Scientist: The target is a DUF6471 domain-containing protein from Caballeronia, possibly just one domain of it. The site spans helices and loops, with both hydrophobic and charged side chains.

Target sequence: MTDAERAWADLASRVARVALTRKDISYAALVEALATIGIAESERAIVSRVSRGTLRLSMLLQILSVGGNRLPRLWLQAFTAVDDWPSAAQAVIRAELSQRSDAVGPPIVTTKELAHRLQSFGAPVTLPTLSAHVASGTMPLALFLQCITALNSRSLDDFIDFEDLLAVAQSKK

Starting 68-residue minibinder: DERRFYLAFMKVLREAIKEKGVSKDDRTRFSGKAFRIFFKELQKLYESDEDDDSLIDEMVDAIRELFR

In silico complex, binder last:
């Protein structure tokens, strides 16, 4: 893991931990809430993913949902239009690309342009890899943070200062 | 507020899953549909002057209807 990859993972860890802390959710309570909605994850696996910042965007959406968090307004309609968590993550990514909650119509920023911006951060993501994550809803949260930084999106301001995202993006490595 | 709304949601969801005996394989799909109802009704909480108790009752009724 490069220093840059570690920095983005640390930010992903921070976002997830803030989401839990703001709602006073223990890992044991999170495991129980996820199990109620049909998501079987061990406490150890969740703790590991959150502490290492290796969780997917879909897991953040699960955490926000079971904690009863207010969703960013941009995500709300996109999130409510789908029945599964990878599809919810896909819809959120598309809403961010289009800057519209319904995700209908062409994106304001193409996947090609987004990949170009991400490469300026020194992150080793390729256009095919980015496109696959957008299409499947399997994007790591760390990559999603890079995406919203490149999009100048303030959707996560309740969980992380945008200046901290910029600082990592500008450090290149 | 949002917490009262969420607690009511989880209560009715848990009861409905138990009453219907939803299989493990179906729980994710059912929960996705239930969260769609929850967030749709929660949007009304932010965007309307409707009474919180009325919105909670609407959500609870919609969740119960989902499982009929």
């Amino acid at each position: 893991m490069t220093d840059a990859e570690r920095a983005w993972a640390d930010l992903a860890s921070r976002v997830a931990r803030v989401a839990l802390t703001r709602k006073d959710i223990s890992y044991a309570a999170l495991v129980e809430a996820l199990a109620t909605i049909g998501i079987a994850e061990s406490e150890r696996a969740i703790v590991s993913r959150v502490s290492r910042g290796t969780l997917r965007l879909s897991m953040l959406l699960q955490i926000l949902s079971v904690g009863g968090n207010r969703l960013p307004r941009l995500w709300l309609q996109a999130f409510t239009a789908v029945d599964d968590w990878p599809s919810a993550a896909q819809a959120v990514i598309r809403a961010e690309l289009s800057q519209r909650s319904d995700a209908v119509g062409p994106p304001i920023v193409t996947t090609k342009e987004l990949a170009h911006r991400l490469q300026s951060f020194g992150a080793p993501v390729t256009l095919p890899t980015l496109s696959a994550h957008v299409a499947s809803g399997t994007m790591p949260l760390a990559l999603f943070l890079q995406c919203i930084t490149a999009l100048n999106s303030r959707s996560l301001d309740d969980f992380i200062d945008f200046e901290d995202l910029l600082a990592v993006a500008q450090s290149k490595k | 507020d949002e917490r009262r709304f969420y607690l009511a949601f989880m209560k009715v969801l848990r009861e409905a899953i138990k009453e219907k005996g939803v299989s493990k394989d179906d729980r994710t799909r059912f929960s996705g549909k239930a969260f769609r109802i929850f967030f749709k009704e929660l949007q009304k909480l932010y965007e309307s002057d409707e009474d919180d108790d009325s919105l909670i009752d609407e959500m609870v009724d919609a969740i119960r209807e989902l499982f009929r």

Colleague: The structures and binding changes we're discussing are all computed predictions, not measurements.

Scientist: The starting binder has no reliable pose, so I can't say what its residues touch. Does affinity improve with E to R at position 2 and Y to L at 6 in helix 1, plus T to S at 28 and Q to F at 43 in helix 2?

Colleague: No, predicted affinity drops. The pose stays uncertain, so contacts can't explain why. The starting design remains our baseline, which changes only when a variant beats it.

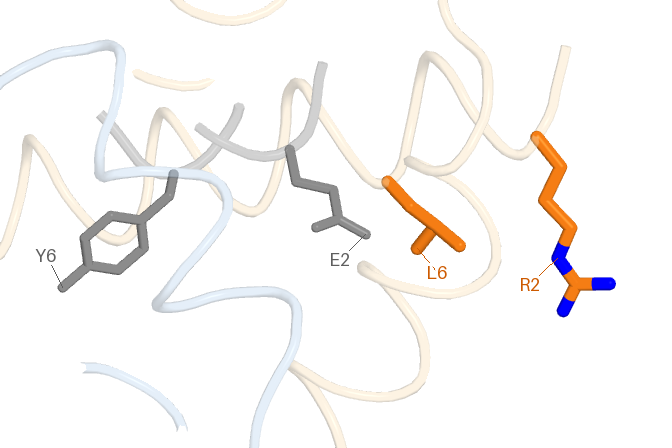
Y to L at position 6 and E to R at 2, with old side chains gray, new ones orange and no target residue (otherwise blue) close enough to draw. Here and below, any dashes link polar atoms that lie close in one sampled model; the text follows the consensus of the predictions, so the two can differ.

Scientist: How does E to G at position 47, in helix 2, change affinity?

Colleague: Probably lowers it. There is still no dependable pose, though glycine may destabilize the helix.

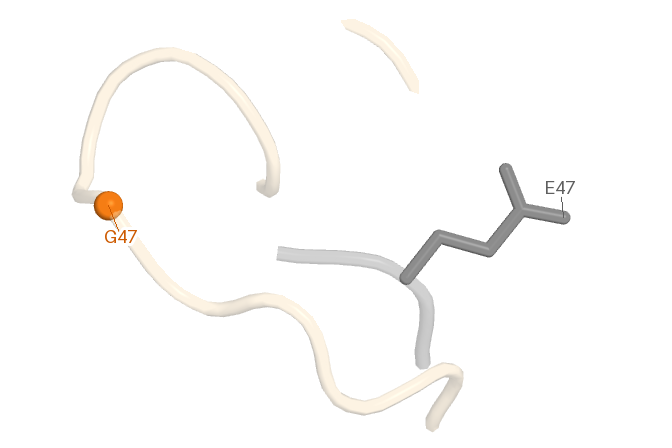
E to G at position 47, with the old binder overlaid on the new pose.

Scientist: I only have budget for variants that improve binding. Does T to Q at position 28 qualify?

Colleague: It doesn't; predicted binding is about flat, so the baseline stands. Q28 does lie against target G38 and I39 and hydrogen-bond to the G38 backbone, without an evident gain.

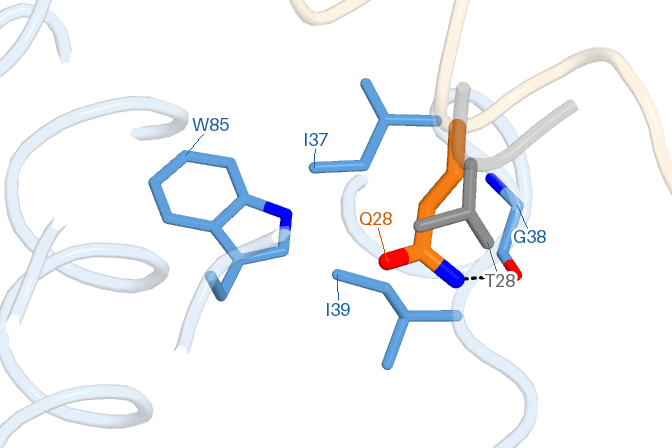
T to Q at position 28, beside target I37, G38, I39 and W85.

Scientist: Should I prioritize M to T at position 10 and R to P at 14 in helix 1, with S to A at 31 and K to P at 33 in helix 2?

Colleague: No, deprioritize it; modelled binding falls. I have no trustworthy contacts here, but prolines could disrupt both helices.

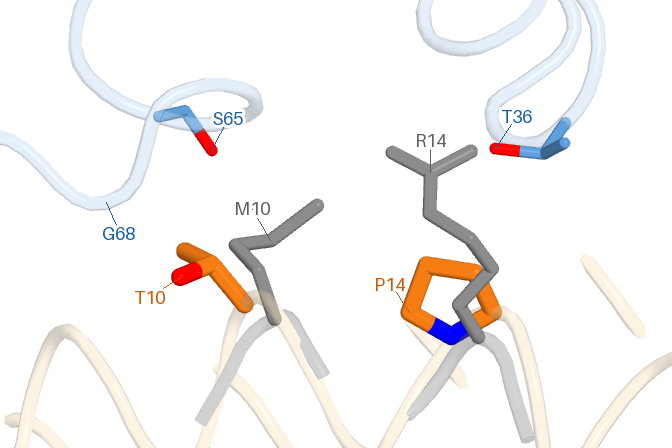
M to T at position 10 and R to P at 14, near target T36, S65 and G68.

Scientist: In helix 2, does combining R to L at position 27, S to D at 31 and F to M at 39 improve or worsen binding?

Colleague: Worsens it, by prediction. The binder's placement remains unresolved, and so does the cause.

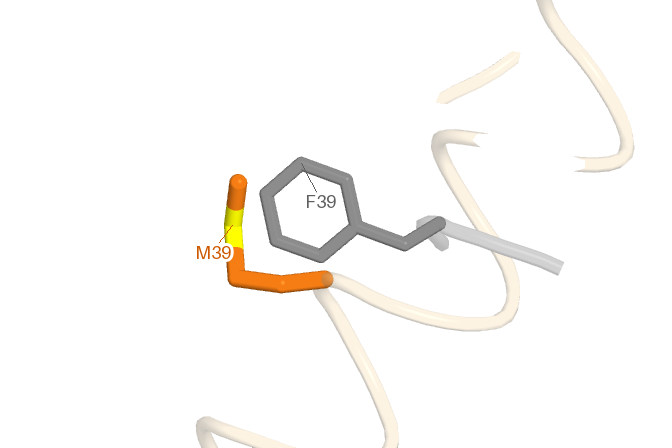
F to M at position 39, with the old binder overlaid on the new pose.

Scientist: Give me a call on Y to H at position 6: keep, cut, or indifferent?

Colleague: Keep; predicted binding improves, making this the baseline. The binder now has a defined pose, with H6 against target G67 and G68 and hydrogen-bonded to the backbone of V66 and G68. Its compact, polar ring probably suits the exposed backbone where that target helix ends.

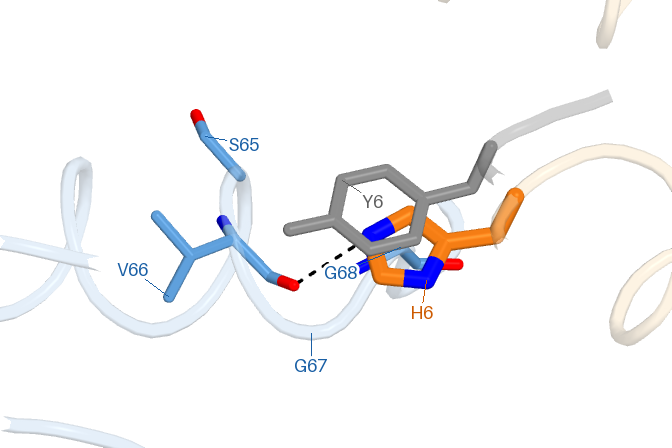
Y to H at position 6, beside target S65, V66, G67 and G68.

Scientist: Take H to W at position 6, I to T at 17, F to M at 35 and Y to F at 46. H6 makes those backbone bonds, and I17, also in helix 1, touches target T36. In helix 2, F35 meets target I37, S65, V66 and W85, and Y46 meets R70. Does affinity improve?

Colleague: No, computed affinity drops and the pose becomes uncertain. Tryptophan may be too bulky to reproduce histidine's bonds, though any of these swaps could contribute.

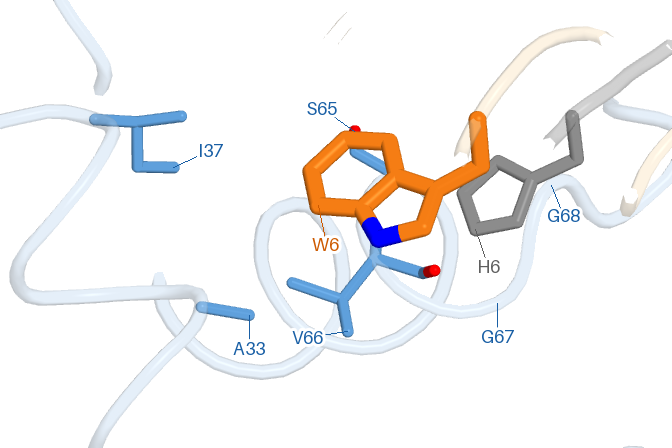
H to W at position 6, near target I37, S65, V66, G67 and G68.

Scientist: Consider R to I at position 27, S to L at 31, R to Y at 36 and F to Y at 39. Binder R27 hydrogen-bonds to the target's A35 backbone, and S31 touches target I37. R36 bonds to the target backbone at T80 and V82 and forms a salt bridge with D83, while F39 covers target S65, L71, L76 and F79. How does affinity change?

Colleague: It probably falls, and no clear pose survives. Losing the arginines' polar contacts is one plausible cause.

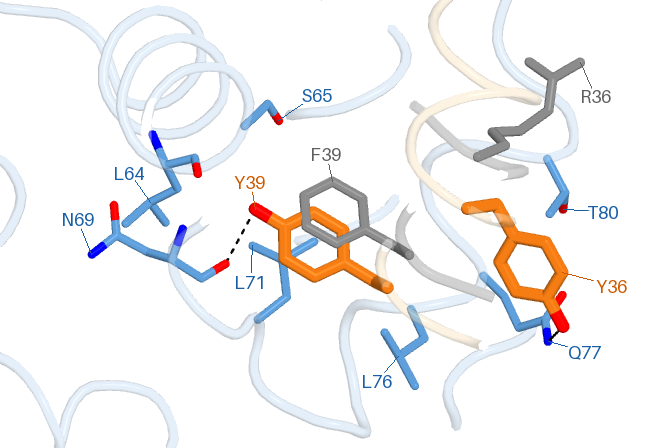
F to Y at position 39 and R to Y at 36, near target S65, L71, L76 and T80.

Scientist: Binder R27 also touches target G38, and R29 rests against target D83. Does R to E at position 27 with R to Q at 29 qualify for my budget?

Colleague: It doesn't; expected binding goes down and the placement turns unreliable. Removing positive charge near the target's acidic loop may hurt, as may losing the bond to A35.

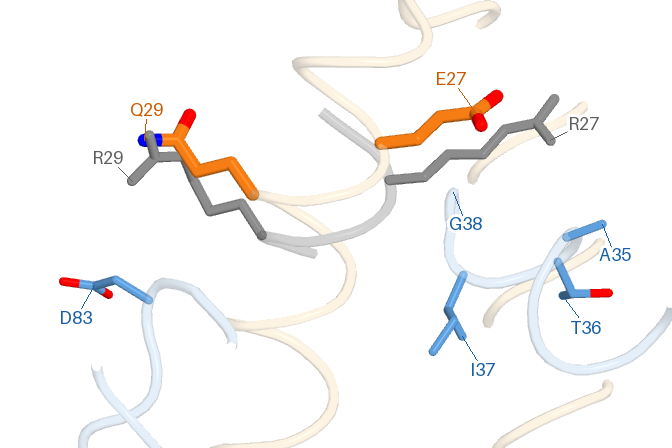
R to E at position 27 and R to Q at 29, near target A35, G38 and D83.

Scientist: Should I prioritize R to K at position 27 with F to Q at 35? That replaces the arginine by target A35 and the ring by target I37 and W85.

Colleague: No; predicted binding falls sharply, with no convincing pose. I suspect polar glutamine suits that hydrophobic patch poorly, but I can't separate its effect from the lysine's.

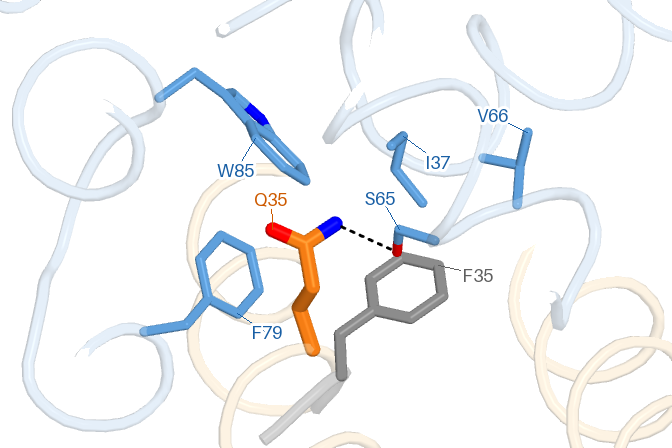
F to Q at position 35, near target I37, S65, V66, F79 and W85.

Scientist: In helix 2, K24 only grazes target G38, and G32 has no consistent partner. Does K to P at position 24 with G to A at 32 improve or worsen binding?

Colleague: Improves it greatly in the prediction, so both join the baseline. P24 still just brushes G38, but A32 sits against target D84 and W85. Binder K33 also gains contact with target D83, and R36 with A81. Alanine plausibly fills a small gap and steadies the helix, while proline may suit the helix's start.

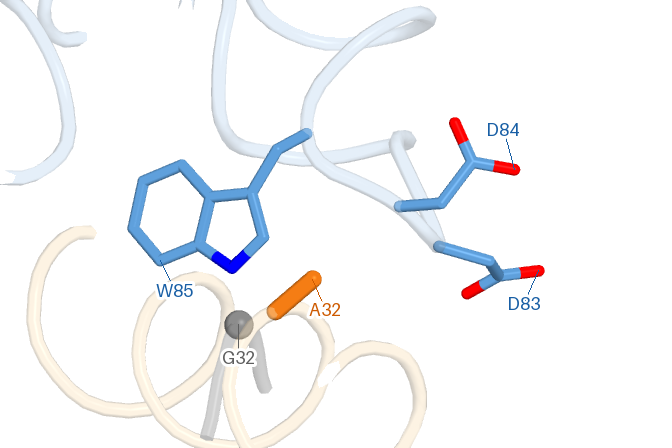
G to A at position 32, beside target D83, D84 and W85.

Scientist: Now F to L at position 5, F to S at 39 and Q to L at 43. F5, in helix 1, makes no lasting target contact. F39 touches target L71, L76 and F79, and Q43 touches L76 and hydrogen-bonds to Q77. Keep, cut, or indifferent?

Colleague: Keep; modelled binding improves, and all three enter the baseline. L5 still has no partner, S39 retains only F79, and L43 lies against L76 and Q77. Binder F35 trades target V66 for L71, and the backbone of binder T28 gains a bond to W85. Leucine may suit the hydrophobic L76, and serine may leave room for F35, but neither swap is isolated.

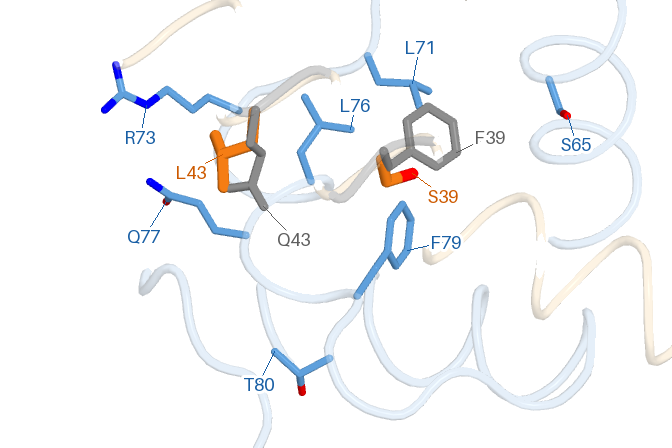
F to S at position 39 and Q to L at 43, near target L71, L76, Q77 and F79.

Scientist: Could you tell me whether affinity improves with A to G at position 32, F to M at 35, L to Q at 43 and E to Y at 47? A32 and L43 have the contacts you described, F35 touches target S65, L71, F79 and W85, and E47 hydrogen-bonds to target Q77.

Colleague: No, predicted affinity drops steeply, and the binder shifts. G32 loses target D84 and W85, and M35 loses L71 and F79. Q43 and Y47 both bond to the target's L71 backbone, but binder E2 loses its salt bridge to R70, and H6 its bonds to S65 and G68. Poorer central packing may be displacing helix 1 too.

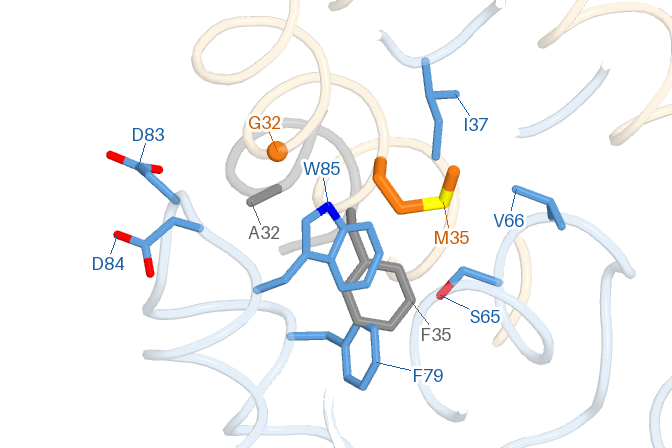
F to M at position 35 and A to G at 32, near target I37, S65, F79, D84 and W85.

Scientist: How does affinity change with I to F at position 17, T to Q at 28, L to V at 42 and Y to R at 46? I17 now only skims target T36, T28 bonds through its backbone to target W85, and L42 and Y46 touch target L76.

Colleague: It probably rises, and this becomes the baseline. F17 rests on T36, and V42 keeps L76. Q28 retains the W85 bond, adds bonds to the target backbone at I37 and G38, and touches I39. R46 bonds to the target's L71 backbone, despite lying against the similarly charged R70. The added backbone bonds may help, but Q28 alone looks neutral in the starting design, so I can't single it out.

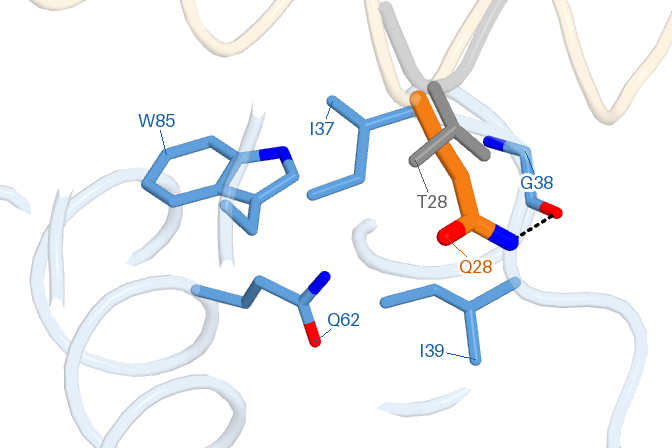
T to Q at position 28, near target I37, G38, I39, Q62 and W85.

Scientist: Does K to L at position 33, with E to D at 47 and D to R at 61, qualify for my budget? K33 touches target D83, E47 forms a salt bridge with target R73, and D61, in helix 3, has no regular target contact.

Colleague: It doesn't; computed binding is essentially flat, so the baseline stays. L33 still touches D83, D47 keeps the salt bridge, and R61 gains no partner. Those preserved contacts may explain why little changes.

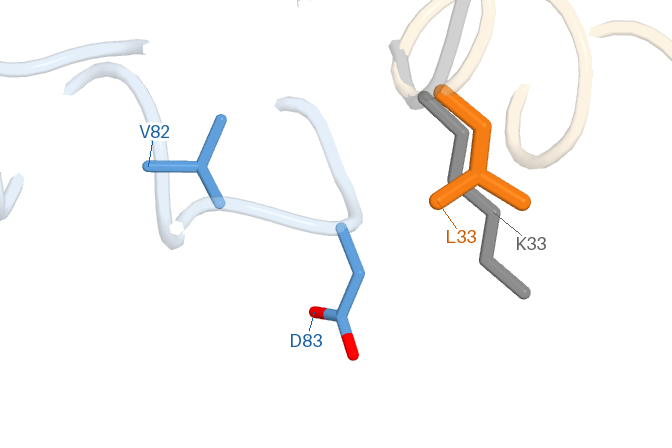
K to L at position 33, beside target V82 and D83.

Scientist: Which design is best overall?

Colleague: The current baseline, predicted to bind far better than the start, with a confidently modelled interface. It carries L5, H6, F17, P24, Q28, A32, S39, V42, L43 and R46.

Its sequence: DERRLHLAFMKVLREAFKEKGVSPDDRQRFSAKAFRIFSKEVLKLRESDEDDDSLIDEMVDAIRELFR

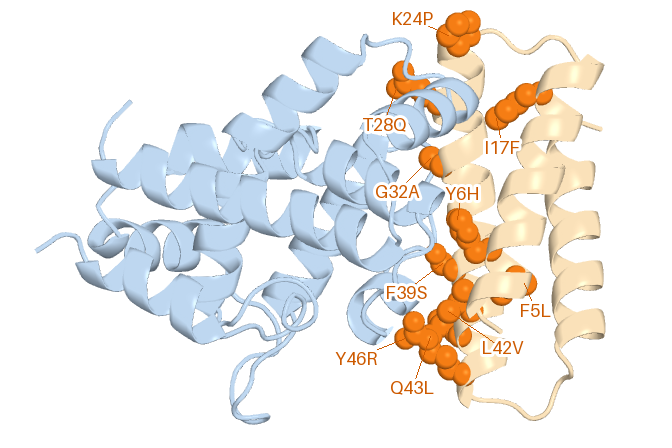
The final complex, with the target pale blue, the binder pale orange and side chains that differ from the start as orange spheres.

Scientist: So what does this target want from a binder?

Colleague: The predictions favor a hydrophobic center ringed by hydrogen bonds to the target's backbone. Histidine at binder position 6, bonding around target S65 to G68, is the only gain traced to a single swap. Grouped swaps suggest a small alanine at 32 against target W85, phenylalanine at 35 among L71, F79 and W85, and leucine at 43 by L76.

Around that center, the best design reaches the target backbone with glutamine at 28 and arginines at 27, 36 and 46. R36 also pairs with target D83, while acidic side chains at 2 and 47 pair with target R70 and R73. The predictions disfavor variants that replace H6 or F35, remove the arginines at 27 or 36, or put glycine or proline within the helices, although proline is accommodated at the start of helix 2.